Antibody recognition of a phage-related protein from Aromatoleum aromaticum

The surface covered by this antibody Fv was a largely helical face of a phage-related protein from Aromatoleum aromaticum, where aromatic and aliphatic side chains lay among charged ones, bordered by strand and loop segments. All structures and binding effects described here came from computation rather than measurement.

Target sequence: MAAGRDLTNYQTTLIIGQMKTLRFVGSSLDDLQDFPADARRAAGFELFAVQRGLMPTDFKPMLAVGPGAYEIRLHVLGEWRVIYVARFEDAVYVLHAFQKKTQKTPKQDIELAARRYKQIGDRT

Starting antibody: VH: QVQLVQSGPEVKKPGASVKVSCKASGYIFKLYFMSWVRQAPGQGLEWLGWILAYYGLTNYAQKFQGRVTMTTDTSTSTASMELRSLRSDDTAVYYCARQELGLNKELGLLQLMYMDPWGQGTLVTVSS VL: DIQMTQSPVSLSASVGDRVTITCRASQSVGLNLNWYQQKPGRAPKLLIYYASKLQTGGPSRFSGRGSETEFSLTISSLQPEDFATYYCQQGYNMKVTFGQGTKLEIK

Here is the predicted structure of the unmutated complex.
């Protein structure tokens, strides 16, 4: 088998075989499920990629939330954000999902994600 | 209206390859999985794999690993499936189907959901 | 891999009958179970999704039940156009399997 011919197939198999589970902190799942359908689907695909160790297509580091925290930036039927952390071995933690109505991420959303980040540490 | 229109029937000899195409319309192509399913004469449905255009990711059923390649062209909203090293038992109708993504909350795992719509099917006949 | 077993493999019934087709998964799939109707020479058509939700435009005589490993599809009053093969399908863990199908024949 020529490596180049099957590279996409081989890469996909490896990516799928190294998947972390998703864990949703607080109301983050319900908030994500309240996104409009196409935005929710796009968020799902980004989280699917993150579970496999990939970075989102558009993201921002969220140092104020905690080490290894990132914000997925979605531009489908509006501006949507999903804050997550994937540096833990056991799971990708989804900390917060919300609609961005201003150019800056609201302080209250950052603070909520930071509180939820600390909950992960308290568990172990 | 959401539609999947497949390429026409194919007749091939053993050892050859076949490529079946599926043109999508009426929805945002990259926001769904495309699955391929076949049905041999008088038999049930057999899943070959899926492709996700959003990331160019594929997942193939174990039976077809090494023989199948799935691709997309987002500029034409077209998915394609190529099956190589054909055998007579590859004779079947091949379908593309748009597949939805869902979440299993208990496991924190994303999963495939239902398939809707399906293409009209493409008969591939493999005979000497 | 998750195996899906349908029962019965075939059945005959009269117009107006209530019929039930079952689908068993070899391990839990939660509510990830979908039903398709396929008429001869045609592509399968989504009928029930997420175990119990009727697809838009589907006849109300069709209903689905179940969770985990045990599922059923019920037709409350069989019509002549319901003769077809019915398949269950799961998509748990990003892989798909179908049941082997149940052929429904109208007497």
């Amino acid at each position: 088998m020529a490596a180049g011919r099957d590279l996409t197939n081989y890469q996909t198999t490896l990516i799928i075989g190294q998947m972390k589970t998703l864990r949703f902190v607080g109301s983050s799942l319900d908030d994500l499920q309240d996104f409009p359908a196409d935005a929710r689907r796009a968020a799902g695909f980004e989280l699917f990629a993150v579970q496999r160790g990939l970075m989102p297509t558009d993201f921002k580091p969220m140092l104020a939330v905690g080490p290894g925290a990132y914000e997925i930036r979605l531009h489908v039927l509006g501006e949507w954000r999903v804050i997550y952390v994937a540096r833990f071995e056991d799971a990708v933690y989804v900390l917060h999902a919300f609609q961005k109505k201003t150019q800056k991420t609201p302080k209250q959303d950052i603070e909520l994600a930071a509180r939820r980040y600390k909950q992960i540490g308290d568990r172990t | 209206q959401v539609q999947l229109v497949q390429s026409g029937p194919e007749v091939k000899k053993p050892g050859a390859s076949v490529k079946v195409s599926c043109k999508a319309s009426g929805y945002i192509f990259k926001l769904y999985f495309m699955s391929w399913v076949r049905q041999a004469p008088g038999q049930g449905l057999e899943w070959l794999g899926w492709i996700l255009a959003y990331y160019g990711l594929t997942n193939y059923a174990q039976k077809f690993q090494g023989r199948v390649t799935m691709t997309t062209d987002t500029s034409t909203s077209t998915a394609s499936m190529e099956l190589r090293s054909l055998r007579s038992d590859d004779t079947a109708v091949y379908y593309c189907a748009r597949q939805e993504l869902g979440l299993n909350k208990e496991l924190g795992l994303l999963q495939l959901m239902y398939m809707d719509p399906w293409g009209q099917g493409t008969l591939v006949t493999v005979s000497s | 891999d998750i195996q899906m077993t349908q029962s019965p493999v075939s059945l005959s019934a009269s117009v107006g009958d209530r019929v039930t087709i079952t689908c068993r998964a070899s391990q839990s799939v939660g509510l990830n179970l979908n039903w398709y109707q396929q008429k001869p020479g045609r592509a399968p058509k989504l009928l029930i999704y997420y175990a119990s939700k009727l697809q838009t435009g589907g006849p109300s005589r069709f209903s689905g039940r179940g969770s985990e490993t045990e599922f059923s599809l019920t037709i409350s009053s069989l019509q002549p156009e319901d003769f077809a093969t019915y398949y269950c399908q799961q998509g748990y863990n990003m892989k798909v399997t179908f049941g082997q199908g149940t052929k429904l024949e109208i007497k």

Residues are numbered sequentially along each chain, not by an antibody convention. At the start, heavy-chain CDR-H1 lay against target Asp38, Arg41 and Ala42, CDR-H2 covered target Phe45 to Ala49, and CDR-H3 extended to target Leu22, Phe24 and Leu29. Each round was compared with the reference, meaning the best design up to that point.

Round 1 combined heavy-chain Y54V, G108R and L110V, and predicted binding was reduced. In CDR-H2, Tyr54 had packed against target Phe45 and Glu46 and hydrogen-bonded to the latter, whereas valine only grazed target Thr57. In CDR-H3, arginine lost the backbone hydrogen bonds of Gly108 to target Leu22 and Gln51, and Val110 gave up the packing on target Leu22 and Phe48. The pose also shifted. No single mutation could be blamed, and none was kept.

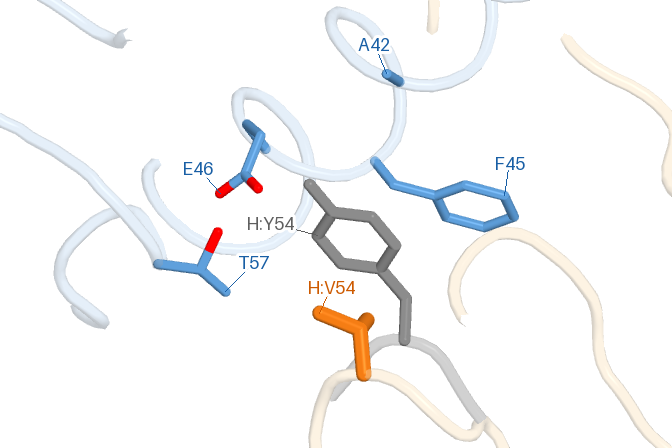
Heavy-chain Y54V near target Ala42, Phe45, Glu46 and Thr57, with the old side chain gray, the new one orange and target residues blue. In every panel, a dashed line is a polar contact in that particular model; the text follows the consensus of the predictions, so the two can differ.

In round 2, heavy-chain G108Q left predicted binding unchanged. The glycine's hydrogen bonds to target Leu22 and Gln51 gave way to a faint contact with target Phe24, so those bonds appeared dispensable. Glycine stayed.

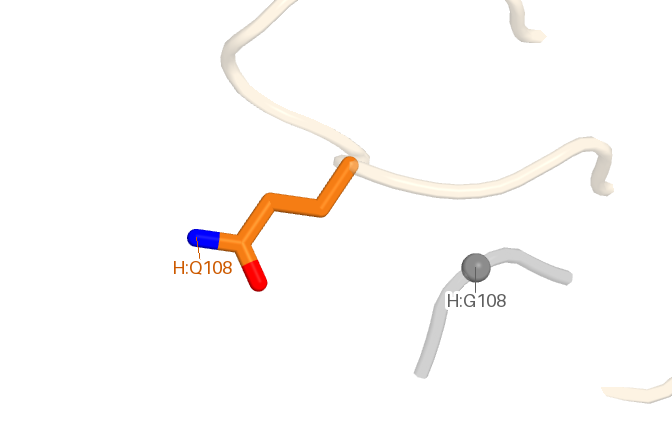
Heavy-chain G108Q, with the old binder laid onto the new pose and no target residue close enough to draw.

Heavy-chain L31Q, in round 3, was predicted to be damaging. This CDR-H1 leucine had rested on target Asp38, Arg41 and Ala42, but glutamine merely brushed target Arg41 and Phe45, and contacts rearranged in the other heavy-chain loops. A polar amide probably suited the nonpolar parts of these helix residues less well. Leucine was retained.

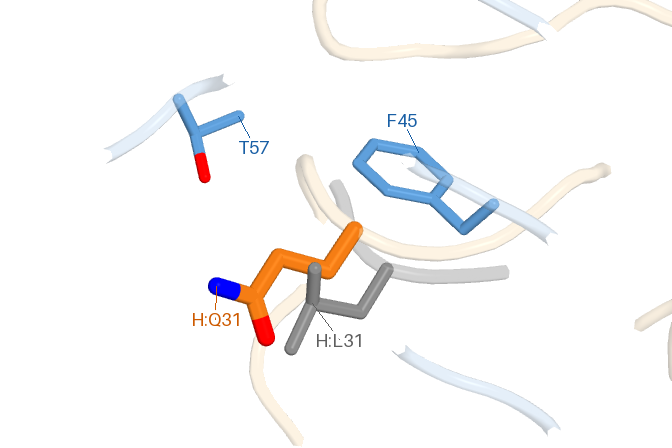
Heavy-chain L31Q near target Phe45 and Thr57, with the old binder laid onto the new pose.

Round 4 introduced heavy-chain T58I, with no change in predicted affinity. The CDR-H2 threonine had no steady partner, and isoleucine scarcely reached target Leu14. It was not adopted.

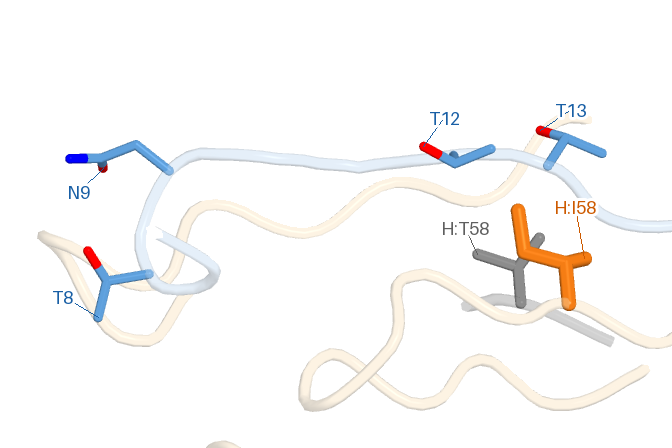
Heavy-chain T58I beside target Thr8, Asn9, Thr12 and Thr13.

With heavy-chain L52W in round 5, predicted affinity decreased sharply. Leu52 of CDR-H2 had packed on target Phe45, and the tryptophan variant could not be placed on the target with confidence. The indole may have been too bulky for this spot, although the uncertain structure could not confirm it. The mutation was discarded.

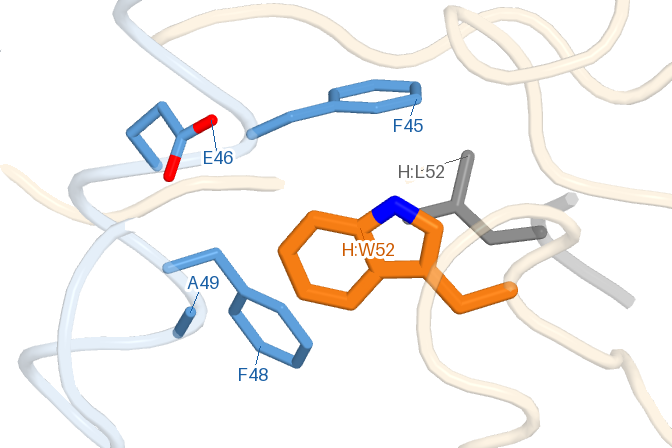
Heavy-chain L52W with target Phe45, Glu46, Phe48 and Ala49.

In round 6, heavy-chain L57E was predicted to be advantageous. The CDR-H2 leucine had lain against target Phe48, while glutamate formed a salt bridge with target Arg52 and packed on target Thr12. Pairing with a positive charge at the border of the aromatic patch was apparently worth more than the lost hydrophobic contact. This design became the reference.

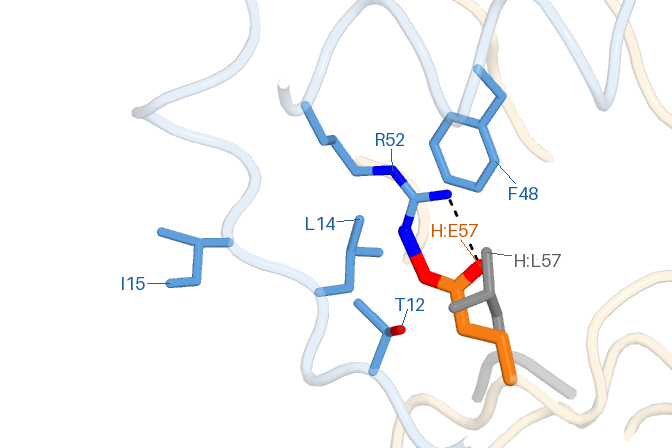
Heavy-chain L57E among target Thr12, Leu14, Phe48 and Arg52.

Heavy-chain N59L was predicted to be tolerated in round 7. Leucine packed on target Leu14, where the CDR-H2 asparagine had made no lasting contact. This peripheral addition brought no evident benefit and was not carried forward.

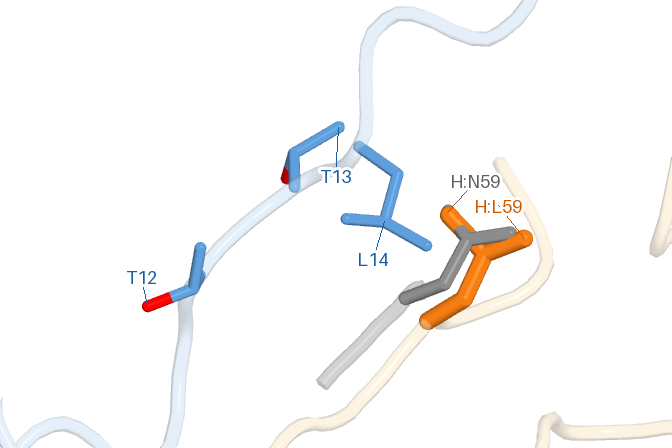
Heavy-chain N59L next to target Thr12, Thr13 and Leu14.

Round 8 tested heavy-chain L110F, and predicted binding was greatly improved. In the reference, this CDR-H3 leucine packed only on target Phe48. Phenylalanine kept that contact, reached target Leu22, Gly44 and Leu47, and made a backbone hydrogen bond to target Gln51. The broad ring probably filled the hydrophobic space between strand and helix more completely, helped by the absence of a side chain on target Gly44. The mutation joined L57E in the reference.

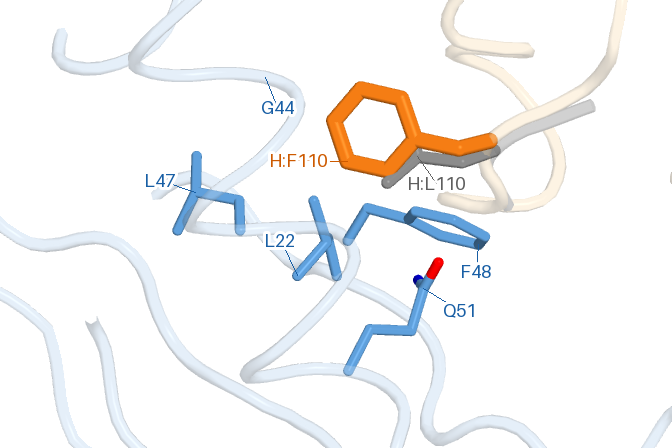
Heavy-chain L110F with target Leu22, Gly44, Leu47, Phe48 and Gln51.

Predicted binding was unchanged by heavy-chain I28L in round 9. Either isomer packed against target Asp38 from CDR-H1, suggesting that the branching of the side chain mattered little. The reference stood.

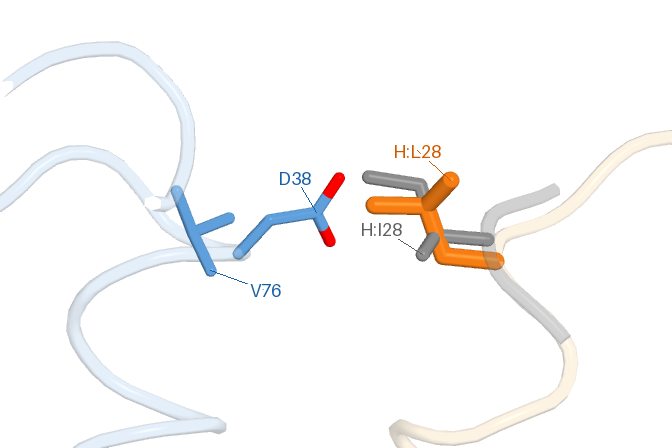
Heavy-chain I28L near target Asp38 and Val76.

In round 10, heavy-chain K105R was predicted to be tolerated. Lysine and arginine both leaned on target Leu29 from CDR-H3, presumably through the aliphatic stem they share. Lysine remained.

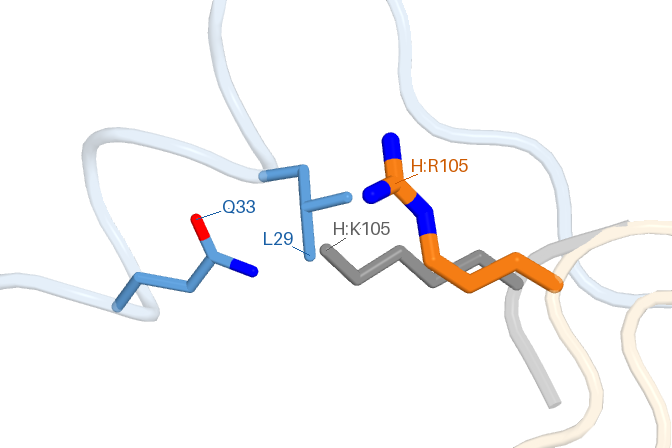
Heavy-chain K105R beside target Leu29 and Gln33.

Round 11 brought together heavy-chain I28T, heavy-chain L112P and light-chain M94L, and predicted affinity increased. Thr28 replaced packing on target Asp38 with a hydrogen bond, a natural match of hydroxyl to carboxylate. In CDR-L3, Leu94 preserved the methionine's contact with target Phe48 and added target Met19, while heavy-chain Phe33 gained packing on target Phe48. Neither leucine nor proline at heavy-chain position 112 steadily touched the target, though proline might have stiffened CDR-H3. The contributions could not be separated, and all three mutations entered the reference.

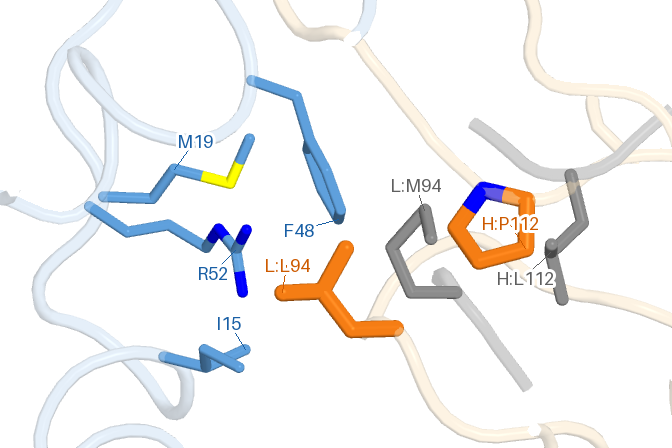
Light-chain M94L and heavy-chain L112P, with target Ile15, Met19, Phe48 and Arg52.

Heavy-chain Y55F, in round 12, did not alter predicted affinity. Removing the hydroxyl from this CDR-H2 residue cost a hydrogen bond to the backbone of target Phe45, but the ring still packed on target Phe45, Ala49 and Thr57. The hydroxyl thus seemed optional. Tyrosine was kept.

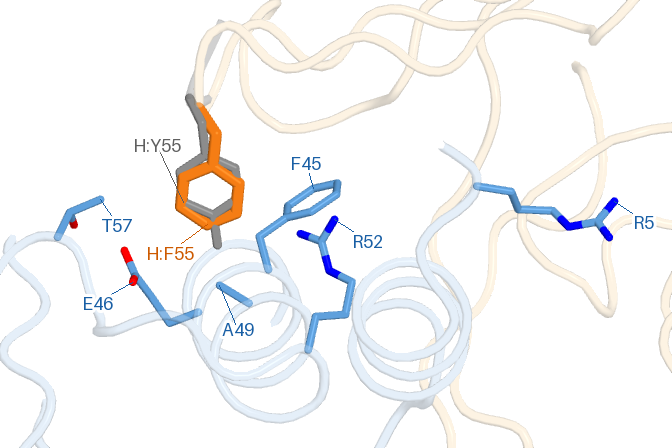
Heavy-chain Y55F with target Phe45, Glu46, Ala49 and Thr57.

For heavy-chain T58H in round 13, predicted binding was unchanged. Histidine reached target Thr8, which threonine had not, but this outlying contact appeared to add little, and the mutation was dropped.

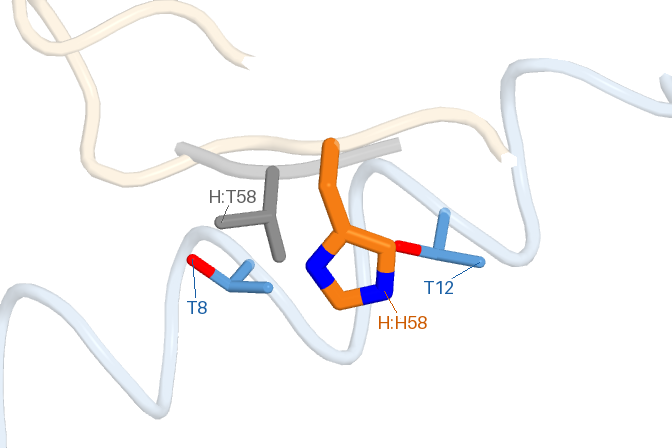
Heavy-chain T58H near target Thr8 and Thr12.

Round 14 returned to heavy-chain T58I on the updated reference, and it was predicted to be tolerated. The pose shifted, yet isoleucine, like threonine, found no steady partner. The position seemed to lie outside the working interface and was left as it was.

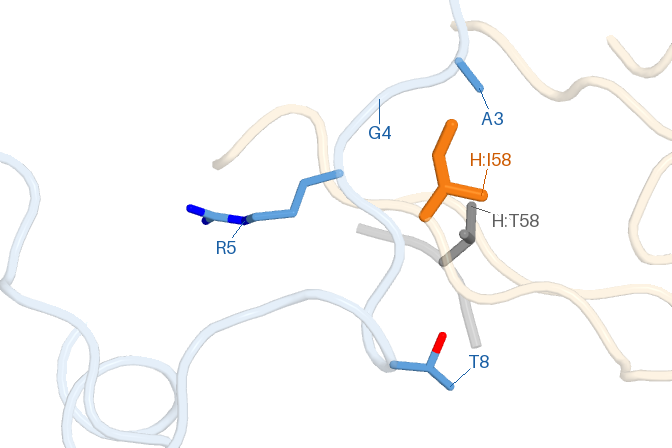
Heavy-chain T58I with target Ala3, Gly4, Arg5 and Thr8.

In round 15, heavy-chain L31T reduced predicted binding. Threonine hydrogen-bonded to target Arg41 and packed on target Phe45, but gave up the leucine's packing across target Asp38, Arg41 and Ala42. The pose moved, and the hydrogen bonds from heavy-chain Thr28 to target Asp38 and from heavy-chain Tyr54 to target Glu46 disappeared. As with glutamine, a polar residue seemed to seat the loop less well than leucine, which stayed.

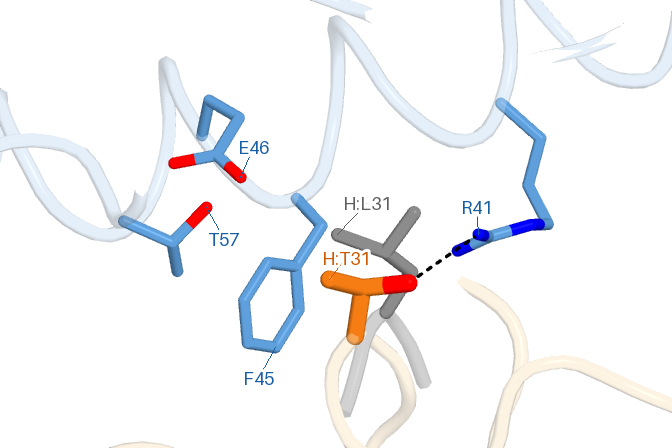
Heavy-chain L31T with target Arg41, Phe45, Glu46 and Thr57, the old binder laid onto the new pose.

Heavy-chain Y32M was predicted to be tolerated in round 16. Methionine maintained this CDR-H1 position's packing on target Arg41 without the tyrosine's hydrogen bond. Heavy-chain Thr28 lost its bond to target Asp38, while heavy-chain Leu31 moved from target Asp38 and Arg41 to target Phe45 and Thr57. New hydrophobic packing may have offset the losses. The reference was retained.

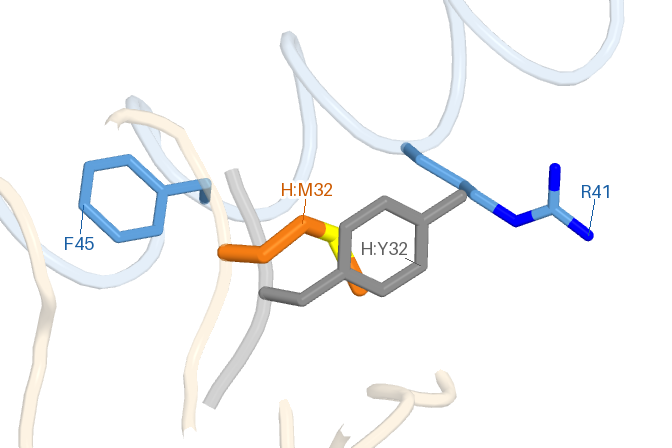
Heavy-chain Y32M near target Arg41 and Phe45, with the old binder laid onto the new pose.

Round 17 made heavy-chain Y54N, and predicted binding was unchanged. Tyrosine had covered target Ala42, Phe45 and Glu46 and hydrogen-bonded to the glutamate, whereas asparagine only skimmed target Thr57. The contacts did not explain why so much could be lost without a predicted penalty. The mutation was not adopted.

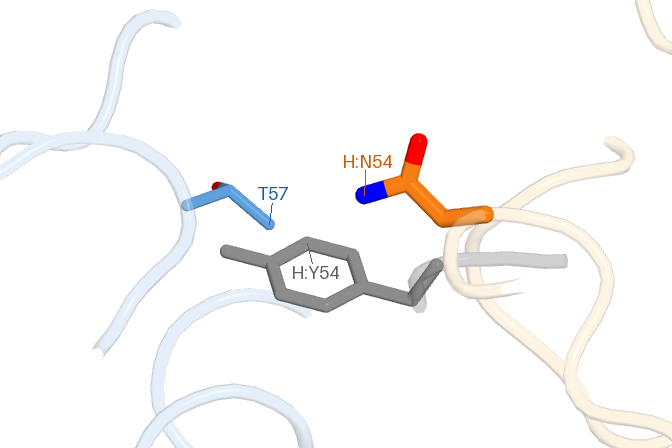
Heavy-chain Y54N beside target Thr57, with the old binder laid onto the new pose.

The best design was therefore that of round 11, carrying heavy-chain I28T, L57E, L110F and L112P with light-chain M94L. Its predicted binding was greatly improved over the start, and its interface was modelled with confidence.

Final antibody: VH: QVQLVQSGPEVKKPGASVKVSCKASGYTFKLYFMSWVRQAPGQGLEWLGWILAYYGETNYAQKFQGRVTMTTDTSTSTASMELRSLRSDDTAVYYCARQELGLNKELGLFQPMYMDPWGQGTLVTVSS VL: DIQMTQSPVSLSASVGDRVTITCRASQSVGLNLNWYQQKPGRAPKLLIYYASKLQTGGPSRFSGRGSETEFSLTISSLQPEDFATYYCQQGYNLKVTFGQGTKLEIK

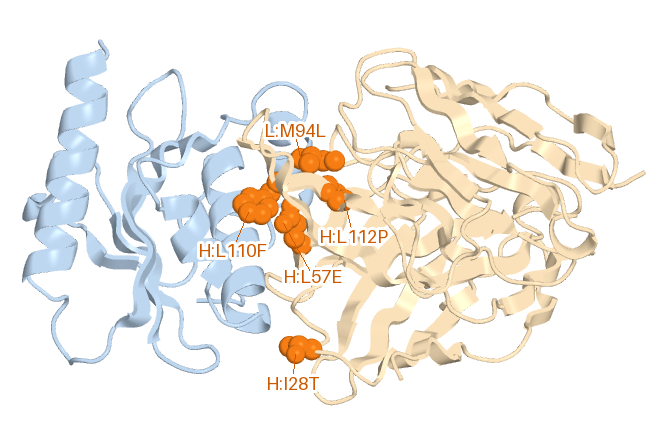
The whole final complex, with the target pale blue, the binder pale orange and side chains that differ from the start as orange spheres.

Overall, the predictions favored a hydrophobic cover over target Phase-defining residues Phe45 and Phe48, supplied by heavy-chain Phe33, Leu52, Tyr55 and Leu101 and light-chain Leu94, with matched charges at its rim. The clearest preferences were for an aromatic ring at heavy-chain position 110, against target Leu22, Gly44, Leu47 and Phe48, and an acidic side chain at heavy-chain position 57, facing target Arg52. Heavy-chain Glu100 paired similarly with target Arg41, but was never varied. Heavy-chain Thr28 and Pro112 and light-chain Leu94 were supported only as a set.

The predictions also favored leucine at heavy-chain positions 31 and 52, and argued against polar replacements at the former, tryptophan at the latter, and the combination of Y54V, G108R and L110V. Heavy-chain positions 32, 54, 55 and 108 could each give up hydrogen bonds at little predicted cost, and extra contacts from heavy-chain positions 58 and 59 brought no predicted gain. A close nonpolar fit at the center and a well-placed salt bridge appeared to count for more than additional contacts at the edge.